Biochemist: The target is an integrase SAM-like N-terminal domain-containing protein from Fodinibius.

Target sequence: MGKSVLLSKIRTEIRRKEMSYYTEQTYIGWITRFIYYHNLEHPNNMGEQEVVEFLNYLVTDRDVPDFIQNQAQEAIQFLYRHVIGKPLSSLKGLIKGHTSHDYQSRSSNRKQQITPS

Starting minibinder: SAIEILKEITSKFEKIRELFDFIEDNDDEEERFKAERKLVDLRGELFEIREKIEKDKSLSPKTKRILFDILYAAMEYLIKFFDKRLDIIDNQ

This is the structural model for those sequences.
């Protein structure tokens, strides 16, 4: 038995909701990373604090943009809502990732690249 | 460019191989686990490369398909390894 019951449940819920293969790979990846970040602790034994710690790690240590951090949050919220059955409450202390909008990246432009698009 | 993206992918694959070699050769549970965490992060980095490819307007749809196939094969291989490892938390 080299297969996780938890991962199997996640796949079953994703497929039952007719979500895409892209979403399946994204969610499984983020949930696996979350569990490994917390030293293989089972999600039943974790909660809002552990989720915020992981999401903040992505920003402070991995410098991910906000849309990547949002993907991670969506995946973990799916886990708790649909697989664990204990939806997460508010995530106090969340550090938001930087905006990856292209217009903010060009300060050397003739325009003062402060204008949004 | 496709060439720069392939170099990045190749670099990640080499690191992944090195980490698997380390895990196979090392008996220290703490050091093996540190290597596993690096593998999990590298899989995340492969997915980020996938996102970069998706947004790259200079790549043809055919080229993107080939690169996606390569990346998803690697990501699937890694998840099978993690699947076996995560089996242990089901005994709690």
């Amino acid at each position: 038995m080299g297969k996780s019951v938890l991962l199997s449940k996640i796949r079953t819920e994703i497929r039952r909701k007719e979500m895409s293969y892209y979403t399946e790979q994204t969610y499984i990846g983020w949930i696996t990373r979350f569990i490994y970040y917390h030293n293989l602790e089972h999600p039943n034994n974790m909660g809002e604090q552990e989720v915020v710690e992981f999401l903040n790690y992505l920003v402070t240590d991995r410098d991910v943009p906000d849309f990547i951090q949002n993907q991670a949050q969506e995946a973990i919220q799916f886990l708790y809502r649909h697989v664990i059955g204990k939806p997460l409450s508010s995530l106090k202390g969340l550090i938001k990732g930087h905006t990856s909008h292209d217009y903010q990246s060009r300060s050397s432009n003739r325009k003062q690249q402060i204008t949004p698009s | 460019s496709a060439i720069e993206i392939l170099k990045e992918i190749t670099s990640k694959f080499e690191k992944i191989r090195e980490l698997f070699d380390f895990i196979e050769d090392n008996d220290d549970e703490e050091e093996r686990f540190k290597a596993e965490r690096k593998l999990v992060d590298l899989r995340g980095e492969l997915f980020e490369i996938r996102e970069k490819i998706e947004k790259d307007k200079s790549l043809s749809p055919k080229t993107k398909r080939i690169l996606f196939d390569i990346l998803y094969a690697a990501m699937e291989y890694l998840i099978k390894f993690f699947d076996k490892r995560l089996d242990i938390i089901d005994n709690q």

Structural biologist: Every structure and binding outcome here comes from computational prediction rather than measurement.

Biochemist: Tell me what p.Lys84Arg, in the binder's third helix, does to predicted affinity.

Structural biologist: It leaves it essentially unchanged. Lysine and arginine are both positive, and each only grazes the target's Gly2. The starting design remains the incumbent, the one to beat.

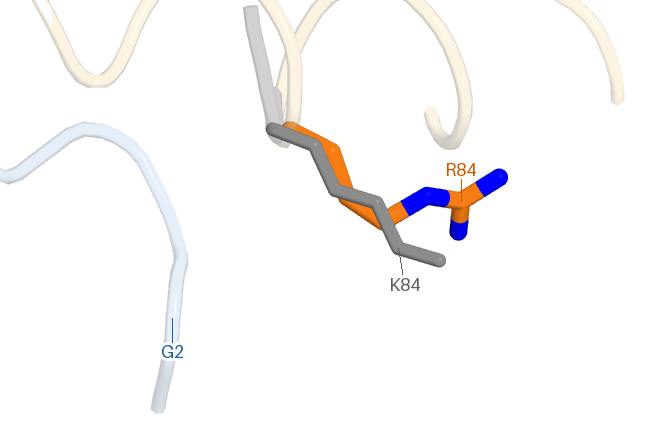
The p.Lys84Arg site near target Gly2, with the old side chain gray, the new one orange and the target blue. These views use one predicted model apiece and draw its polar contacts as dashes; the text goes by what most predictions agree on, which may be fewer bonds.

Biochemist: Does p.Leu86Gln, in the same helix, leave affinity intact?

Structural biologist: No, predicted affinity drops sharply. Leucine rests against the target's Leu7, Ile35 and Tyr36, a hydrophobic patch that probably suits a polar amide poorly. The variant docks differently, with glutamine against target Met19, and we keep leucine.

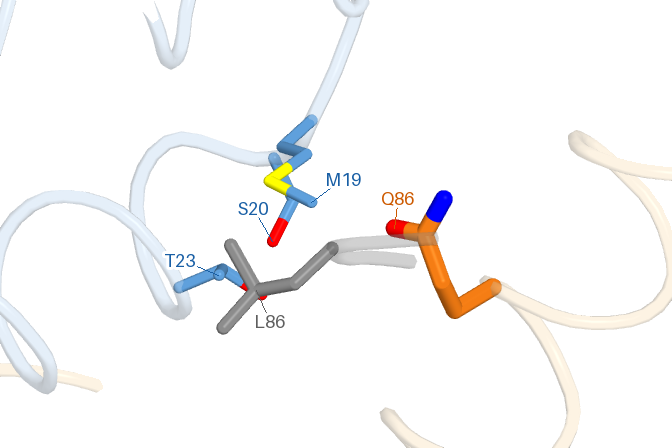
Mutation p.Leu86Gln by target Met19, Ser20 and Thr23, with the old binder overlaid on the new pose.

Biochemist: If p.Asp90Asn, near that helix's end, were the only difference from the incumbent, would binding stay the same?

Structural biologist: No, it is predicted to weaken greatly. Aspartate lies against target Val5 and hydrogen-bonds to the backbone of Val5 and Leu6. With asparagine, no reliable placement emerges. Those residues begin a helix, where exposed backbone NH groups welcome negative charge, which may explain why a neutral lookalike falls short.

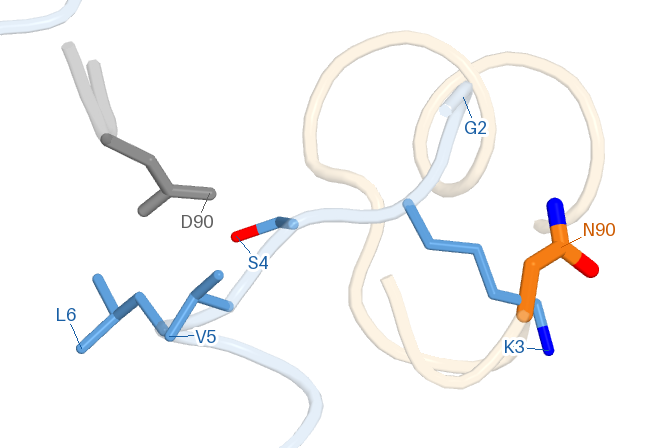
Mutation p.Asp90Asn overlaid on the earlier pose, beside target Gly2 through Leu6.

Biochemist: Does p.Val40Tyr, in the binder's second helix, tend to improve or spoil binding?

Structural biologist: It spoils predicted binding badly. Valine nestles against the target's Thr32, Arg33 and Tyr36, whereas the tyrosine variant has no dependable docking arrangement. I infer that the ring is too bulky for this space.

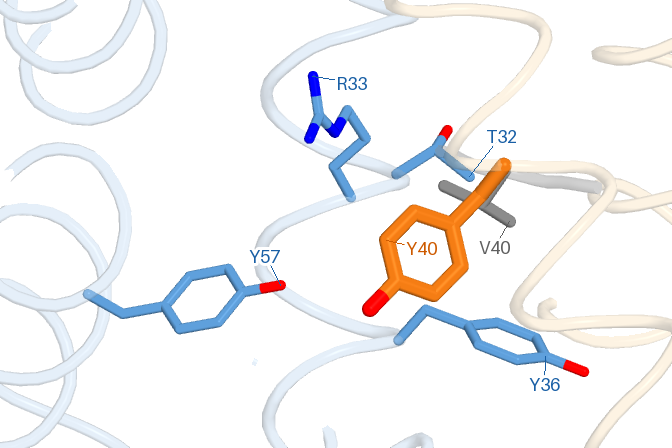
Mutation p.Val40Tyr with target Thr32, Arg33, Tyr36 and Tyr57.

Biochemist: Tighter or looser binding after p.Arg85Thr, in the third helix?

Structural biologist: Much looser, by prediction. Arginine leans on target Leu40, while threonine instead contacts and hydrogen-bonds to target Tyr36. Binder Phe47 gains contact with target Gln25, but binder Asp83 loses its contact with target Lys3 and its backbone pairing with Ser4. That loosened hold on the N-terminus may outweigh the gains.

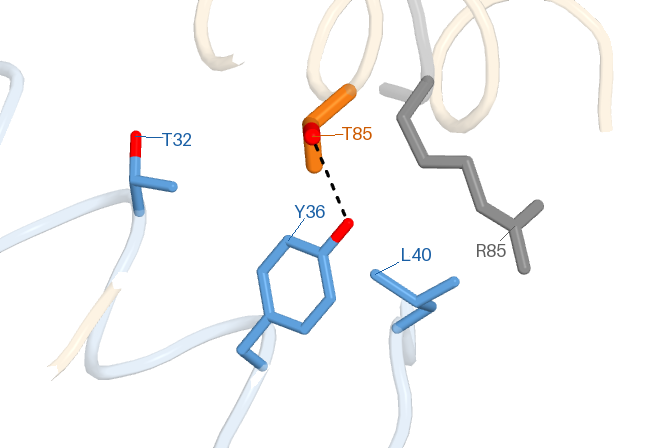
Mutation p.Arg85Thr with target Thr32, Tyr36 and Leu40.

Biochemist: Does the p.Glu51Ala variant lose or gain affinity relative to the incumbent?

Structural biologist: It loses predicted affinity. This second-helix glutamate touches and hydrogen-bonds to target Tyr22; alanine merely brushes target Phe67 and Ile68. Binder Glu48 gains a salt bridge to target Arg33, but binder Phe47, Tyr72 and Glu76 lose contacts with target Tyr22, Gln25 and Tyr21, respectively. Glutamate may help align this end of the interface, so it stays.

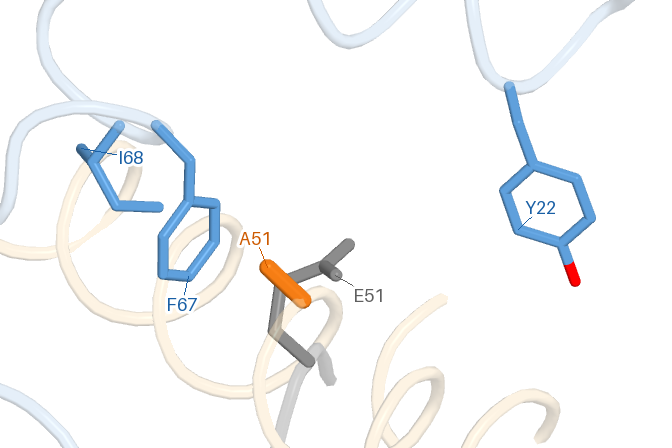
Mutation p.Glu51Ala with target Tyr22, Phe67 and Ile68.

Biochemist: What does p.Asp87Ala, in the third helix, do to affinity?

Structural biologist: It raises predicted affinity, and this variant becomes the incumbent. Both residues sit against target Lys3, but aspartate makes no salt bridge there, so its charge may contribute little. Alanine favors helices and may let this one settle better: neighboring Leu86 now also reaches target Thr32.

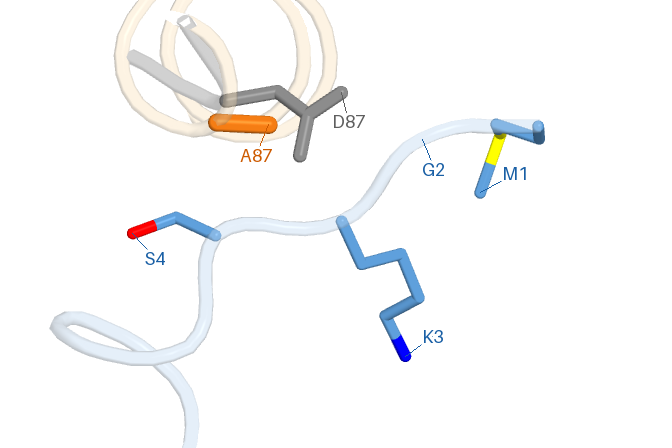
Mutation p.Asp87Ala beside target Met1, Gly2, Lys3 and Ser4.

Biochemist: Is affinity intact after p.Asp83Leu, one turn earlier?

Structural biologist: No, predicted affinity falls steeply, and the binder's position becomes uncertain. Asp83 contacts target Lys3 and Leu7, forms a salt bridge with Arg11, and hydrogen-bonds to the Ser4 backbone through both its side chain and its own backbone. Leucine cannot supply the carboxylate that seems to organize this network.

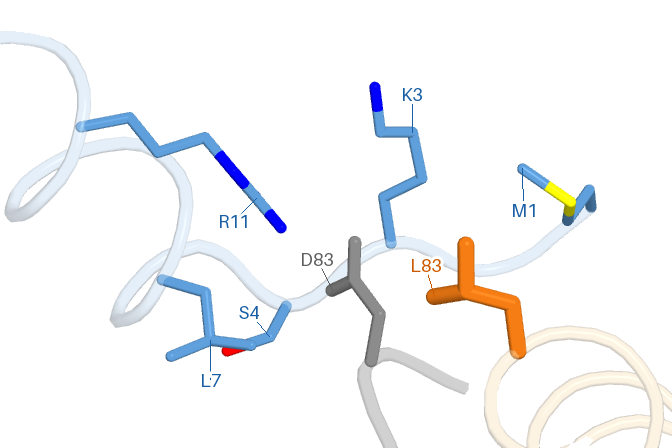
Mutation p.Asp83Leu overlaid on the earlier pose, with target Met1, Lys3, Ser4, Leu7 and Arg11.

Biochemist: With p.Phe82Ala next door as the only change, would binding remain the same?

Structural biologist: No, it is expected to decrease. The ring covers target Thr32 and Tyr36, which alanine scarcely reaches, probably leaving a gap. Binder Glu36 also loses its hydrogen bond to target Tyr36, and binder Phe47 its contact with target Gln71. We keep phenylalanine.

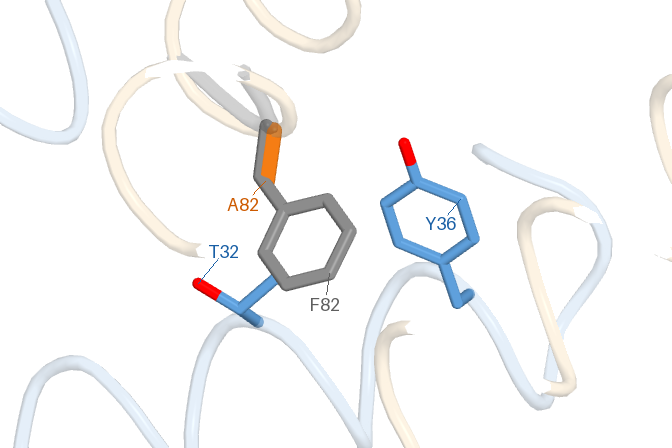
Mutation p.Phe82Ala with target Thr32 and Tyr36.

Biochemist: Does p.Lys57Pro, in the loop after the binder's second helix, help or harm binding?

Structural biologist: It seems to do neither in the prediction. Neither residue makes lasting contact with the target, and the loop apparently tolerates proline's rigidity. The incumbent stands.

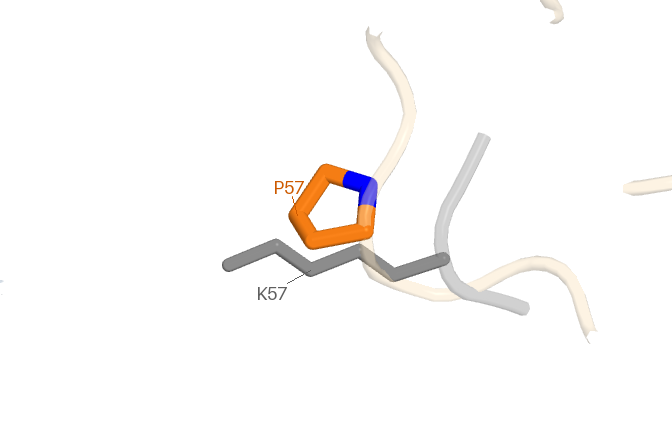
Mutation p.Lys57Pro, with no target residue close enough to show.

Biochemist: Tighter or looser after p.Arg43Phe, in the second helix?

Structural biologist: Tighter, as modelled, giving a new incumbent. Arginine hydrogen-bonds to target Gln25; phenylalanine instead lies over target Gly29 and Thr32. Glycine leaves a shallow hollow on a helix, plausibly a good seat for a nonpolar group. Binder Arg50 gains a hydrogen bond to target Thr26, and binder Met75 meets target Gln25. The improvement comes despite losing salt bridges from binder Asp41 and Glu45 to target Arg33 and Arg62, respectively, and binder Phe47's contact with target Tyr22.

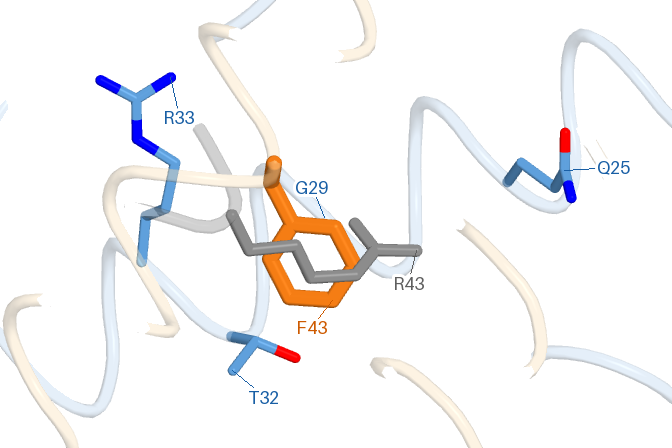
Mutation p.Arg43Phe with target Gln25, Gly29, Thr32 and Arg33.

Biochemist: On this background, does p.Lys57Pro gain or lose affinity?

Structural biologist: No real gain or loss is predicted. The loop position again has no persistent partner. Binder Gln92 picks up contact with target His42, without evident benefit, and lysine stays.

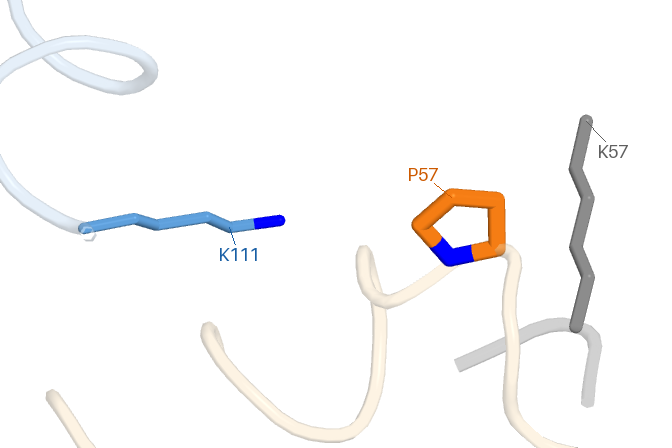
Mutation p.Lys57Pro with target Lys111.

Biochemist: Tell me what p.Gln92Gly, at the binder's C-terminus, does to affinity.

Structural biologist: It leaves predicted affinity about level. Glutamine only skims target His42 and Asn45, so glycine gives up little by losing touch. Binder Arg37 gains a hydrogen bond to the backbone of target Tyr36, but the incumbent holds.

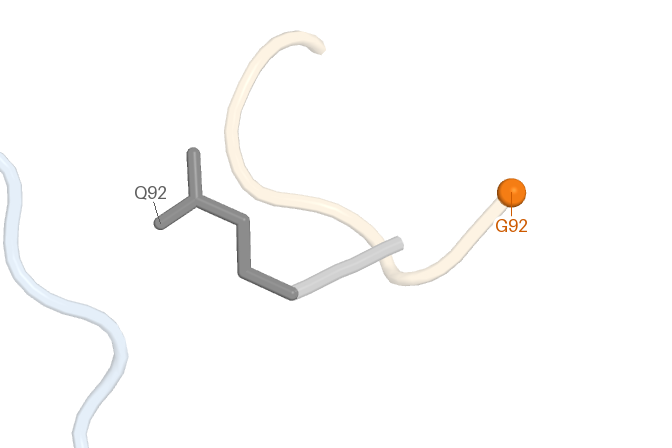
Mutation p.Gln92Gly, with the old binder overlaid on the new pose and no target residue close enough to show.

Biochemist: Does p.Tyr72Leu, in the third helix, preserve affinity?

Structural biologist: Yes, predicted affinity is intact. Tyrosine rests against target Tyr21; leucine keeps that contact and adds Tyr22 and Gln25, while binder Glu51 meets target Phe67. Hydrophobic bulk seems sufficient here, but the extra contacts bring no clear advantage, so tyrosine remains.

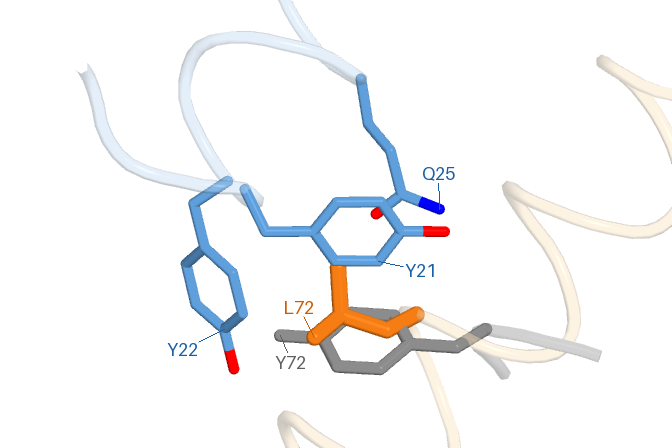
Mutation p.Tyr72Leu with target Tyr21, Tyr22 and Gln25.

Biochemist: If p.Phe43Tyr were the only difference, would binding be the same?

Structural biologist: No, computed binding weakens. Tyrosine stays over target Gly29 and hydrogen-bonds to the Gln25 backbone, but loses Thr32, and binder Met75 parts from target Gln25. Accommodating the hydroxyl may cost more packing than the hydrogen bond repays.

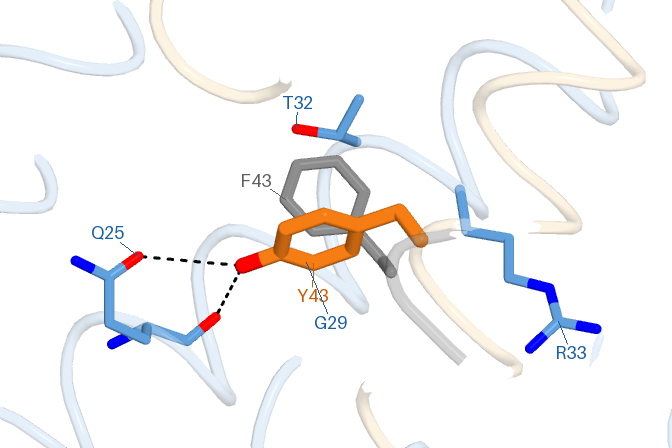
Mutation p.Phe43Tyr with target Gln25, Gly29, Thr32 and Arg33.

Biochemist: And does p.Phe43Val improve or spoil it?

Structural biologist: Neither, according to the prediction. Valine still covers target Gly29 and trades Thr32 for Arg33. Taken with arginine and tyrosine, this suggests that nonpolar character matters more here than a ring. The incumbent keeps phenylalanine.

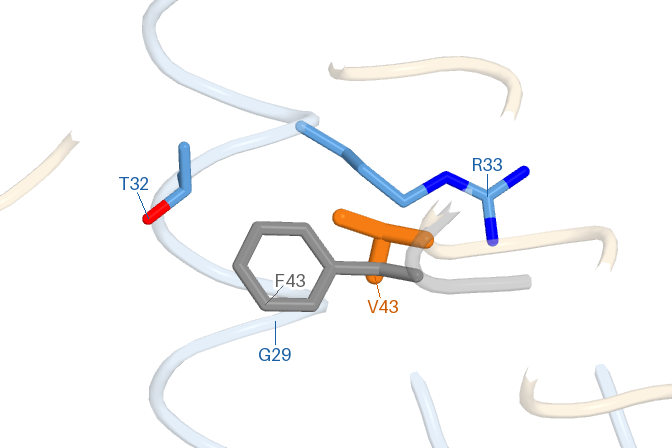
Mutation p.Phe43Val with target Gly29, Thr32 and Arg33.

Biochemist: Tighter or looser with p.Glu76Gln, in the third helix?

Structural biologist: Neither, really, in the model. Glutamine retains glutamate's hydrogen bond to target Tyr21, so the charge appears dispensable. The incumbent is unchanged.

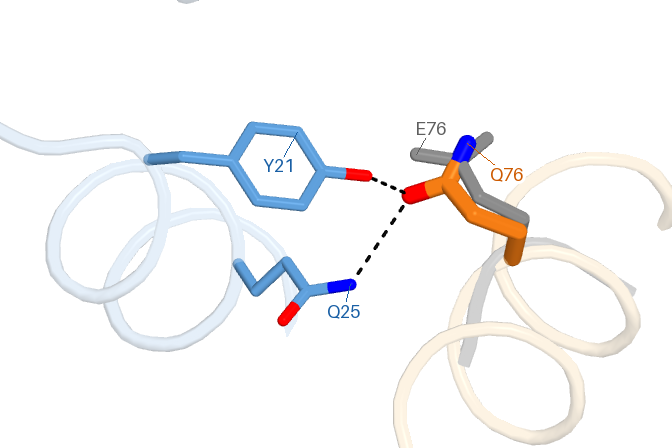
Mutation p.Glu76Gln with target Tyr21 and Gln25.

Biochemist: Does the p.Glu76Phe variant lose or gain affinity?

Structural biologist: Predicted affinity stays about the same. Phenylalanine gives up the hydrogen bond and only lightly touches target Tyr21 and Gln25, so even that bond seems to matter little. Glutamate stays.

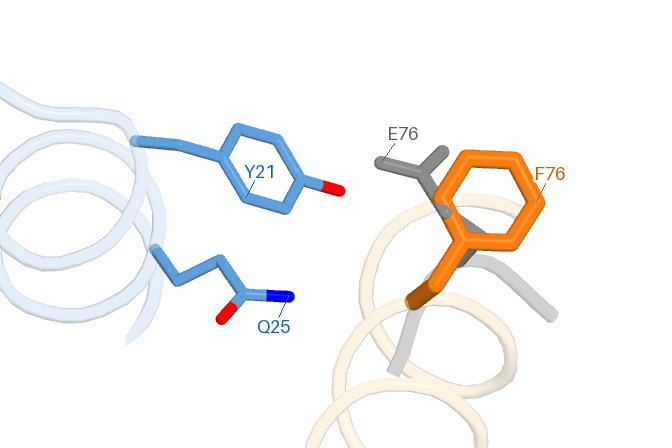
Mutation p.Glu76Phe with target Tyr21 and Gln25.

Biochemist: What does p.Val40Ala, in the second helix, do to affinity?

Structural biologist: It raises predicted affinity, making this variant the incumbent. Alanine keeps valine's contacts with target Arg33 and Tyr36. Binder Arg37 now lies against target Tyr36 and Tyr37, and binder Asp41 regains its salt bridge to target Arg33. A smaller side chain probably lets the helices fit more snugly, consistent with tyrosine's poor showing here.

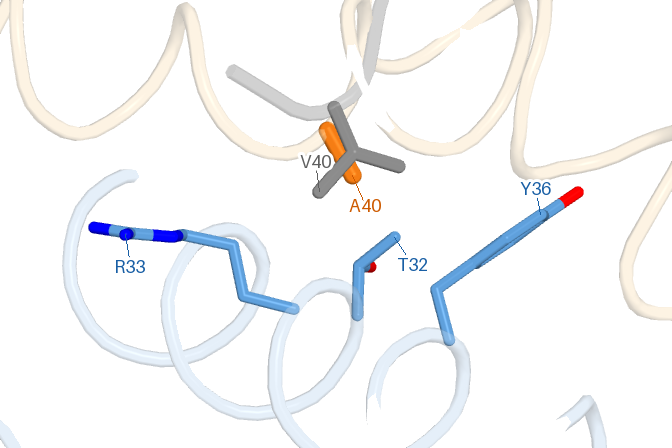
Mutation p.Val40Ala with target Thr32, Arg33 and Tyr36.

Biochemist: Which design comes out best overall?

Structural biologist: The one carrying p.Asp87Ala, p.Arg43Phe and p.Val40Ala. It is predicted to bind far better than the start, with a confidently modelled interface.

Final sequence: SAIEILKEITSKFEKIRELFDFIEDNDDEEERFKAERKLADLFGELFEIREKIEKDKSLSPKTKRILFDILYAAMEYLIKFFDKRLAIIDNQ

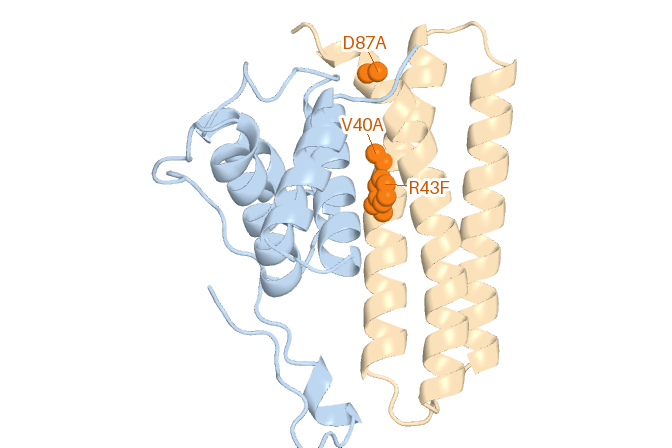
The final complex, with the target pale blue, the binder pale orange and side chains that differ from the start as orange spheres.

Biochemist: So what does this target want from a binder?

Structural biologist: The predictions favor polar anchors at its N-terminus and close nonpolar packing along the helix running through its Gly29, Thr32 and Tyr36. The anchors are binder Asp83, engaging target Arg11 and the Ser4 backbone, and binder Asp90, engaging the backbone at target Val5. For packing, they favor substantial hydrophobic side chains at binder positions 82 and 86, phenylalanine or valine at 43, and little bulk at 40. Alanine is preferred to aspartate at 87, while Arg85 and Glu51 are worth keeping, perhaps because they support neighboring contacts.

Binder positions 57, 72, 76, 84 and 92 tolerate the substitutions tried. The models disfavor neutralizing either anchor, crowding position 40, hollowing out 82, or putting polar groups at 43 or 86, even when the change offers a new hydrogen bond, as tyrosine does at 43.